Engineer: A lysine on one of the target's strands sits among the heavy-chain loops of this antibody Fv. The target is a type II toxin-antitoxin system HicB family antitoxin from a Chloroflexota bacterium, possibly a single domain of it.

Target sequence: MNPQHYSMLIQWDDEDNIYIVSIPELKLKTHGKTYDEAVKNALEVIELWLEVATSDGRPIPPPQKYVA

Starting design: VH: EVQLVQSGAEVKKPGSSVKVSCKASGGSFSNYFINWVRQAPGQGLEWMGGIDPFFGTTNYAQKFQGRVTITADESTSTAYMELSSLRSEDTAVYFCARGSPSGIFGLDIWGQGTMVTVSS VL: QSVLTQPPSASGTPGLRVTISCSGSSSNIGRYLINWYQHLPGTAPKLLIHSNSSRPSGVPDRFSGSKSGTSASLAISGLQSEDEADYYCAAWYITSGSWVFGGGTKLTVL

In silico complex, binder last:
Amino acid sequence: MNPQHYSMLIQWDDEDNIYIVSIPELKLKTHGKTYDEAVKNALEVIELWLEVATSDGRPIPPPQKYVA
Amino acid sequence: EVQLVQSGAEVKKPGSSVKVSCKASGGSFSNYFINWVRQAPGQGLEWMGGIDPFFGTTNYAQKFQGRVTITADESTSTAYMELSSLRSEDTAVYFCARGSPSGIFGLDIWGQGTMVTVSS
Amino acid sequence: QSVLTQPPSASGTPGLRVTISCSGSSSNIGRYLINWYQHLPGTAPKLLIHSNSSRPSGVPDRFSGSKSGTSASLAISGLQSEDEADYYCAAWYITSGSWVFGGGTKLTVL
Repeated sequence: MNPQHYSMLIQWDDEDNIYIVSIPELKLKTHGKTYDEAVKNALEVIELWLEVATSDGRPIPPPQKYVA
Repeated sequence: EVQLVQSGAEVKKPGSSVKVSCKASGGSFSNYFINWVRQAPGQGLEWMGGIDPFFGTTNYAQKFQGRVTITADESTSTAYMELSSLRSEDTAVYFCARGSPSGIFGLDIWGQGTMVTVSS
Repeated sequence: QSVLTQPPSASGTPGLRVTISCSGSSSNIGRYLINWYQHLPGTAPKLLIHSNSSRPSGVPDRFSGSKSGTSASLAISGLQSEDEADYYCAAWYITSGSWVFGGGTKLTVL
């Protein structure tokens, strides 16, 4: 699985002054103080999730496909 | 500044239930996981379970499955842990702790702890 | 069911370095991110290290974490009397969202 194929919803949170990244296929969240940091952290957590799931033989949800 | 403030100490009889509250202030509530960790006298820290208010999911340590219920009320920024069928070995300090939006940043903010004593 | 094993006690001399170990298996330490927590009885635990070796803001750089194979370590350099506390390693299981804590190490500063 390519980590960069998973969906990211990136939203600004005024309460904490951070960017929240949600990854719905894997039910993961992360954050960053900048947009770039948030995306970098999201890719790291996806990669870790996939590595652990593969090692454990867990089902891996496929990335959502774009539909025009 | 983010704080977690827990409800006060409780004394309970065996077979009853206890519900401990954990109120968050100074930051967003639904962005973070709320976890419950206890420490019985002379023992180490023990994770009981947690809730992700954003995805609406809970998970529980197998040891507590069926006895623990963790809930969240976003309107009051408060999480709750209810433990039923109490036994004397459930005497412990119960902590709530915040996990950052991803667990890779650990449990960074902890409540002050709630002493629960189970005695007849 | 994975167990993280810590020595029940450790001691160190002021100004010197002490290391606290956390032993596990390839199915926990070898696979998951390791955290370290400081706990002074009567207070709330404090996060010292997350992601094997990262310090959150406000944690002095004399605290360091490392992981190798099935073992993790917390090192404290320049040991101070206020470092006398209980120390816990913990693993976060990203796919289940579960936490497992080690048994804890009581550090005495002599």

How does the design sit?

Analyst: Every structure and binding verdict here comes from computation, not experiment. Numbering is sequential along each chain; binder residues are marked heavy or light, and the rest are the target's. That lysine, Lys29, forms a salt bridge with heavy Asp52, beside heavy Phe54 and Phe55. CDR-H1 hydrogen-bonds to Asp13 and Asp16, CDR-H3 follows Lys29 through His31, and the light chain covers the helix bearing Leu48, Trp49 and Val52.

Engineer: What happens with heavy F33A+F54Y+D108E and light G97F together?

Analyst: The combination is predicted to boost binding and becomes the incumbent. Heavy position 33 gives up a faint contact with Lys29, while heavy Tyr54 keeps Lys29 but leaves Ser22. Heavy Glu108 and light Phe97 make no lasting contact. Heavy Ile104 reaches Asn41, but the Lys29 salt bridge disappears. No single edit can take the credit.

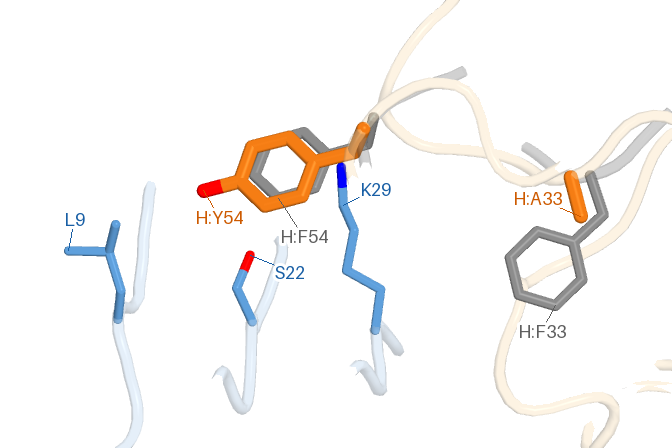
Heavy F54Y+F33A near Leu9, Ser22 and Lys29, with old side chains gray, new ones orange and target residues blue. Throughout, dashed lines are the polar contacts of just the one model drawn; only those that persist from model to model count as bonds in the text.

Engineer: And light Y32G, in CDR-L1?

Analyst: Computed binding goes up sharply, so this is the new incumbent. The tyrosine rested against Val52, and glycine has no steady contact. Yet heavy Asp52 regains its salt bridge, heavy Thr57 meets Lys27 and heavy Pro101 meets Ile20. Removing the ring may let the whole Fv settle better.

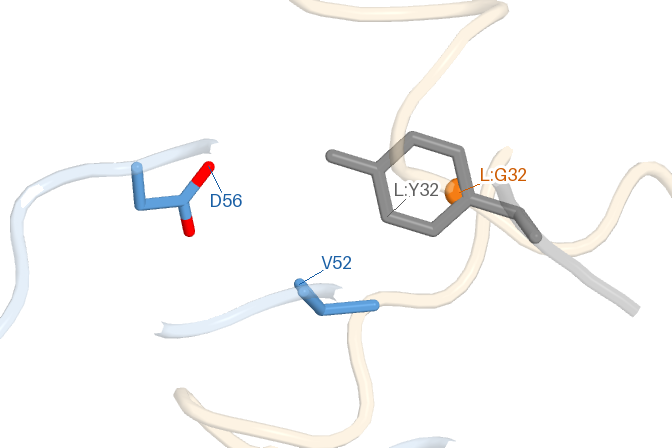
Light Y32G with target Val52 and Asp56.

Engineer: What about light I94Y, in CDR-L3?

Analyst: The calculation strongly disfavors it. Isoleucine nestles among Leu28, Val45, Leu48, Trp49 and Val52; with tyrosine, the model cannot place the binder reliably. That hydrophobic patch probably lacks room for a hydroxyl-bearing ring.

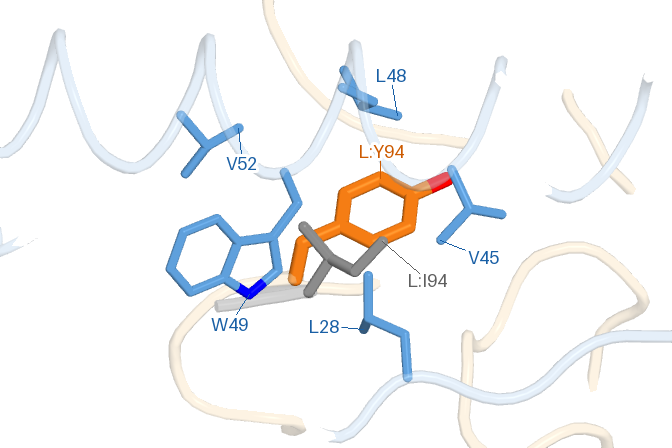
Light I94Y with target Leu28, Val45, Leu48, Trp49 and Val52.

Engineer: How does heavy P101K fare, in CDR-H3?

Analyst: Computed binding is about level, and the incumbent stays. Proline lay against Ile20, Lys29, Thr30 and His31. Lysine instead touches Ile18 and makes a backbone hydrogen bond to His31, while CDR-H1 loses some contacts with Glu15 and Asp16. Gains and losses seem to cancel.

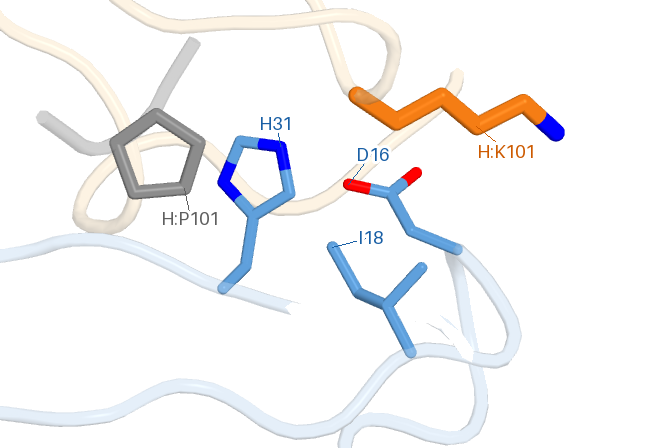
Heavy P101K with target Asp16, Ile18 and His31, the old binder overlaid on the new pose.

Engineer: And next door, heavy S102K?

Analyst: It is less likely to bind, by the model. Serine pairs backbone to backbone with Lys29 and touches Thr30, whereas lysine only grazes His31. Backbone pairing needs a close approach, which a long side chain may obstruct.

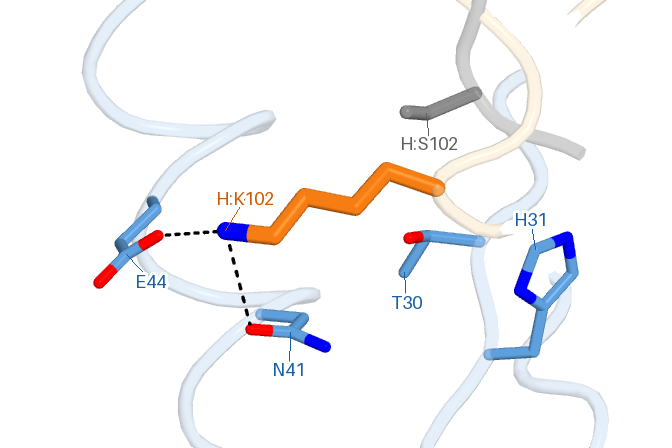
Heavy S102K with target Thr30, His31, Asn41 and Glu44, the old binder overlaid on the new pose.

Engineer: What does light T95S do, in CDR-L3?

Analyst: It is predicted to diminish binding greatly. Threonine sits against Trp49, Val52, Ala53 and Arg58, hydrogen-bonding to that arginine. Serine hydrogen-bonds to Asp56 and, through backbone, to Arg58, but keeps only the Val52 packing, and the Lys29 salt bridge goes too. Threonine's methyl group likely helps fill this surface.

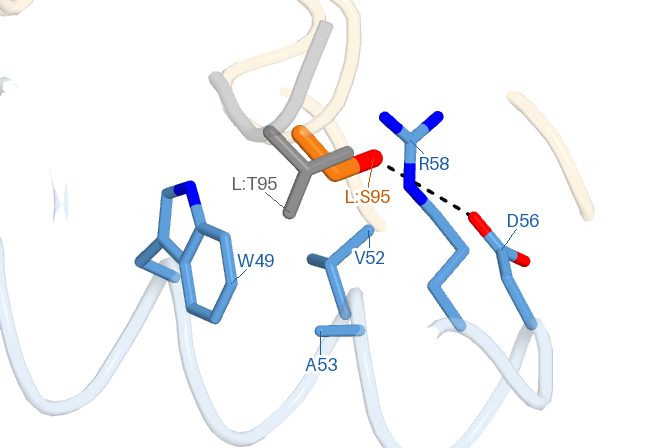
Light T95S with target Trp49, Val52, Ala53, Asp56 and Arg58.

Engineer: What about light I94R?

Analyst: Computed binding falls steeply. Isoleucine's hydrophobic contacts give way to no dependable pose at all. Burying a charge is costly, and both arginine and tyrosine are larger and more polar than isoleucine, suggesting a need for something compact and nonpolar.

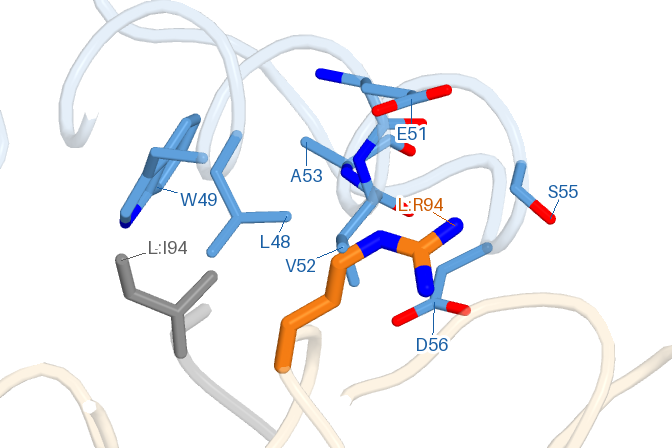
Light I94R overlaid on the earlier design's pose, with target Leu48, Trp49, Glu51, Val52, Ala53, Ser55 and Asp56.

Engineer: And heavy F55L, in CDR-H2?

Analyst: This variant is far less likely to bind, by the model. Phenylalanine spreads across Lys27, Leu28 and Lys29, while leucine merely brushes Lys27, and heavy Thr57 loses Lys27 too. A flat ring probably covers the lysines' hydrocarbon stems better than a branched chain can.

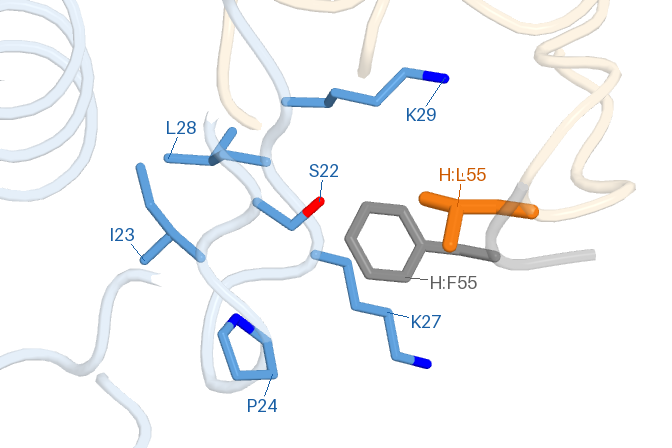
Heavy F55L with target Ser22, Ile23, Pro24, Lys27, Leu28 and Lys29.

Engineer: How about heavy G27D, in CDR-H1?

Analyst: It is disfavored by the calculation. Glycine skims Glu15 and Asp16. Aspartate gains a backbone hydrogen bond to Glu15 but puts negative charge beside it, and heavy Ser28, Asn31 and Tyr32 each lose a contact with Asp16. Repulsion may contribute, as may losing glycine's flexibility.

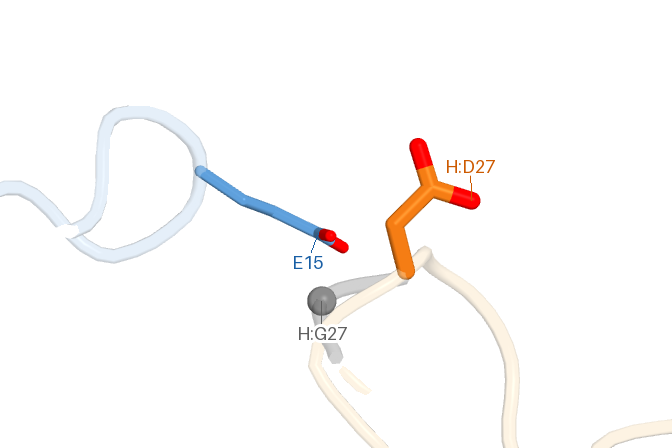
Heavy G27D with target Glu15, the old binder overlaid on the new pose.

Engineer: What comes of light W92Y, in CDR-L3?

Analyst: The calculation favors it, and it takes over as incumbent. Neither ring has steady contact with the target, but light Arg31 now touches Ser55 and light Phe97 reaches Leu28. The effect looks indirect, perhaps a smaller ring letting the neighboring loops shift.

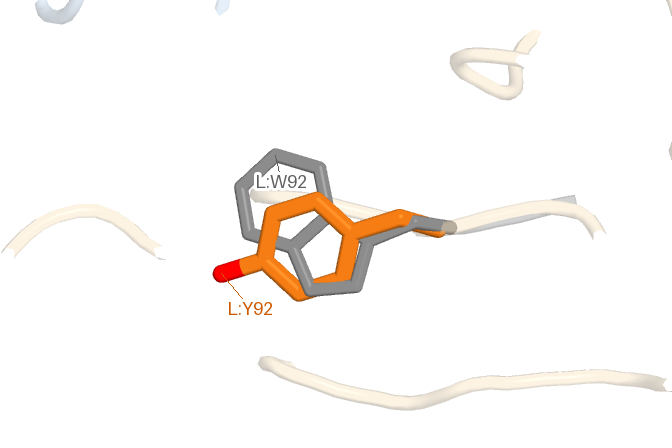
Light W92Y, with no target residue close enough to draw.

Engineer: And heavy F55Y+P101A+I104V together with light T95V?

Analyst: Computed binding goes down a long way. Heavy Tyr55 hydrogen-bonds to the Leu28 backbone but loses Pro24 and Lys29, and heavy Ala101 keeps Lys29 without Thr30 or His31. Both valines retain their predecessors' packing partners. The Lys29 salt bridge is lost, but the blame cannot be assigned to any one edit.

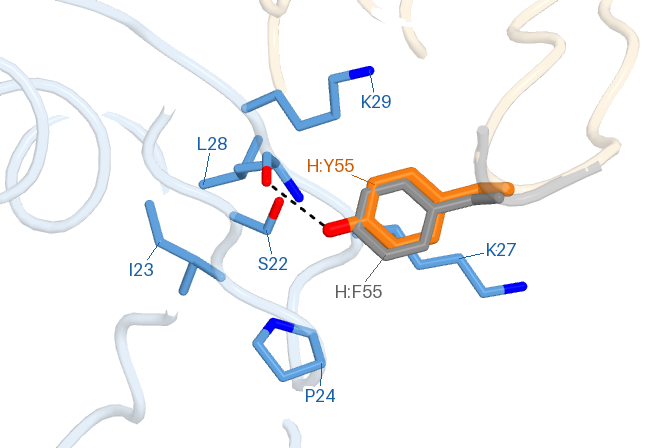
Heavy F55Y with target Ser22, Ile23, Pro24, Lys27, Leu28 and Lys29.

Engineer: What about heavy D52N, in CDR-H2?

Analyst: The edit is predicted to diminish binding severely. Asparagine has nearly aspartate's shape but no charge, and the salt bridge gives way to glancing contact with Lys27 and Lys29. CDR-H1 also loses hydrogen bonds to Glu15 and Asp16. The charge appears to help hold the heavy chain in position.

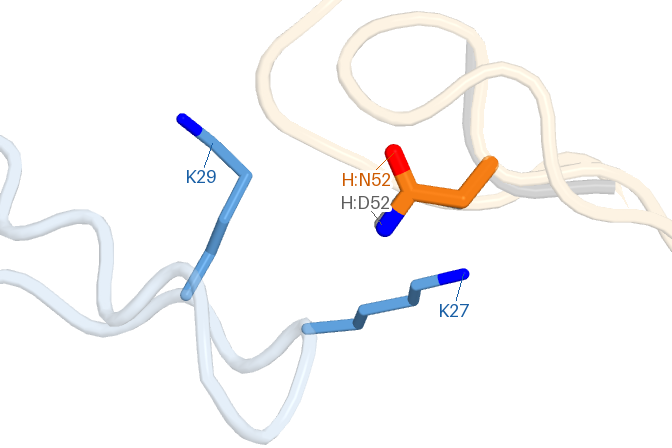
Heavy D52N with target Lys27 and Lys29.

Engineer: And heavy G27W?

Analyst: It is heavily disfavored by the calculation. Like glycine, tryptophan hardly reaches Glu15 and Asp16, and heavy Tyr32 loses its hold on Asp16. Since both charged and neutral replacements fare worse, the loop may need glycine's small size or backbone freedom.

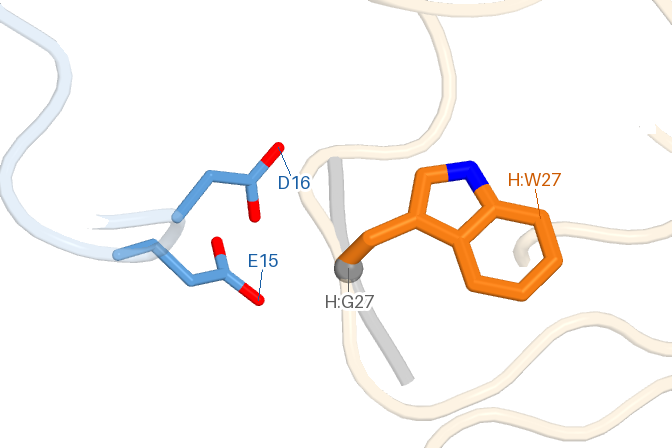
Heavy G27W with target Glu15 and Asp16.

Engineer: How does heavy Y54M compare, in CDR-H2?

Analyst: The model sees little change in binding, so the incumbent stands. In the incumbent, tyrosine touches Ser22 and Lys29; methionine keeps Lys29, and heavy Ser30 and Asn31 gain backbone hydrogen bonds to it. Covering the lysine here apparently needs no ring.

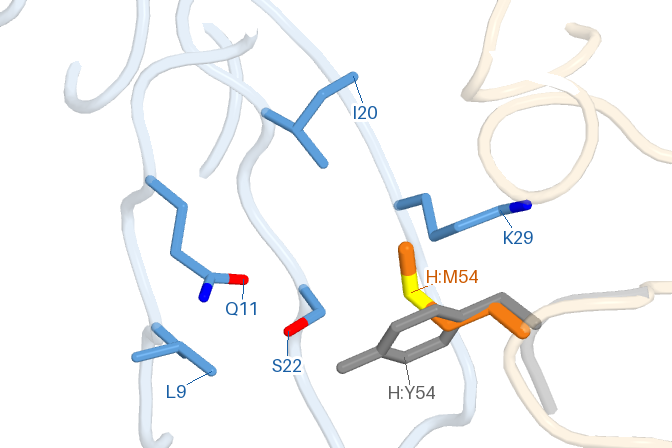
Heavy Y54M with target Leu9, Gln11, Ile20, Ser22 and Lys29.

Engineer: What about light T95R?

Analyst: Computed binding goes down. Arginine keeps threonine's packing against Trp49, Val52, Ala53 and Arg58, but brings positive charge close to Arg58. Repulsion is the likely cost.

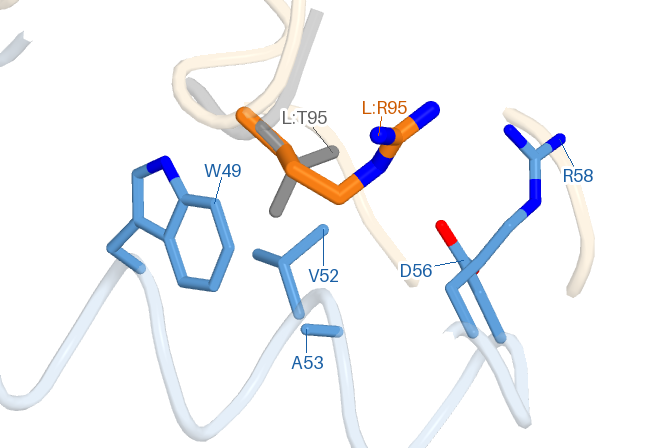
Light T95R with target Trp49, Val52, Ala53, Asp56 and Arg58.

Engineer: And heavy S28G, in CDR-H1?

Analyst: Predicted binding is essentially unchanged, and the edit is not kept. Serine's hydrogen bonds to Asp13 and Glu15 vanish, while the backbone bond to Asp16 survives. The lost bonds may be worth little because water can replace them.

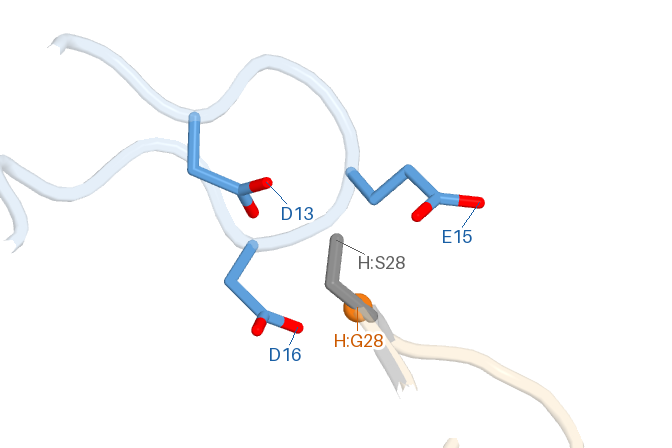
Heavy S28G with target Asp13, Glu15 and Asp16.

Engineer: Which design comes out best overall?

Analyst: The one carrying heavy F33A+F54Y+D108E and light Y32G+W92Y+G97F. It has a confidently modelled interface and is far more likely to bind than the start, by the model.

Final design: VH: EVQLVQSGAEVKKPGSSVKVSCKASGGSFSNYAINWVRQAPGQGLEWMGGIDPYFGTTNYAQKFQGRVTITADESTSTAYMELSSLRSEDTAVYFCARGSPSGIFGLEIWGQGTMVTVSS VL: QSVLTQPPSASGTPGLRVTISCSGSSSNIGRGLINWYQHLPGTAPKLLIHSNSSRPSGVPDRFSGSKSGTSASLAISGLQSEDEADYYCAAYYITSFSWVFGGGTKLTVL

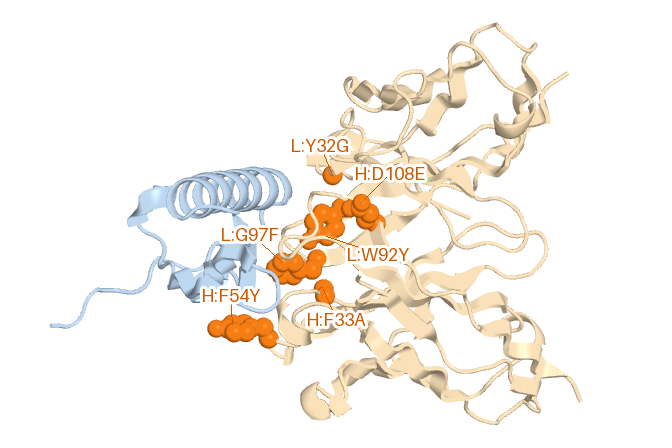
The whole final complex, target pale blue and binder pale orange, with side chains that differ from the start as orange spheres.

Engineer: So what does this target want from a binder?

Analyst: Around Lys29, the predictions favor a negative charge at heavy 52, phenylalanine at heavy 55 and a small serine at heavy 102 that permits backbone pairing. On the helix, they favor isoleucine at light 94 against Leu48 and Trp49, and threonine at light 95, where serine covers too little. Less bulk nearby is also favored, with glycine at light 32 and tyrosine at light 92. Beside the acidic loop holding Asp16, they prefer glycine at heavy 27, while heavy 28, 54 and 101 each tolerate a substitute. They argue against large polar side chains in the hydrophobic patch, positive charge beside Arg58, acid or bulk beside Glu15, and neutralizing the partner of Lys29.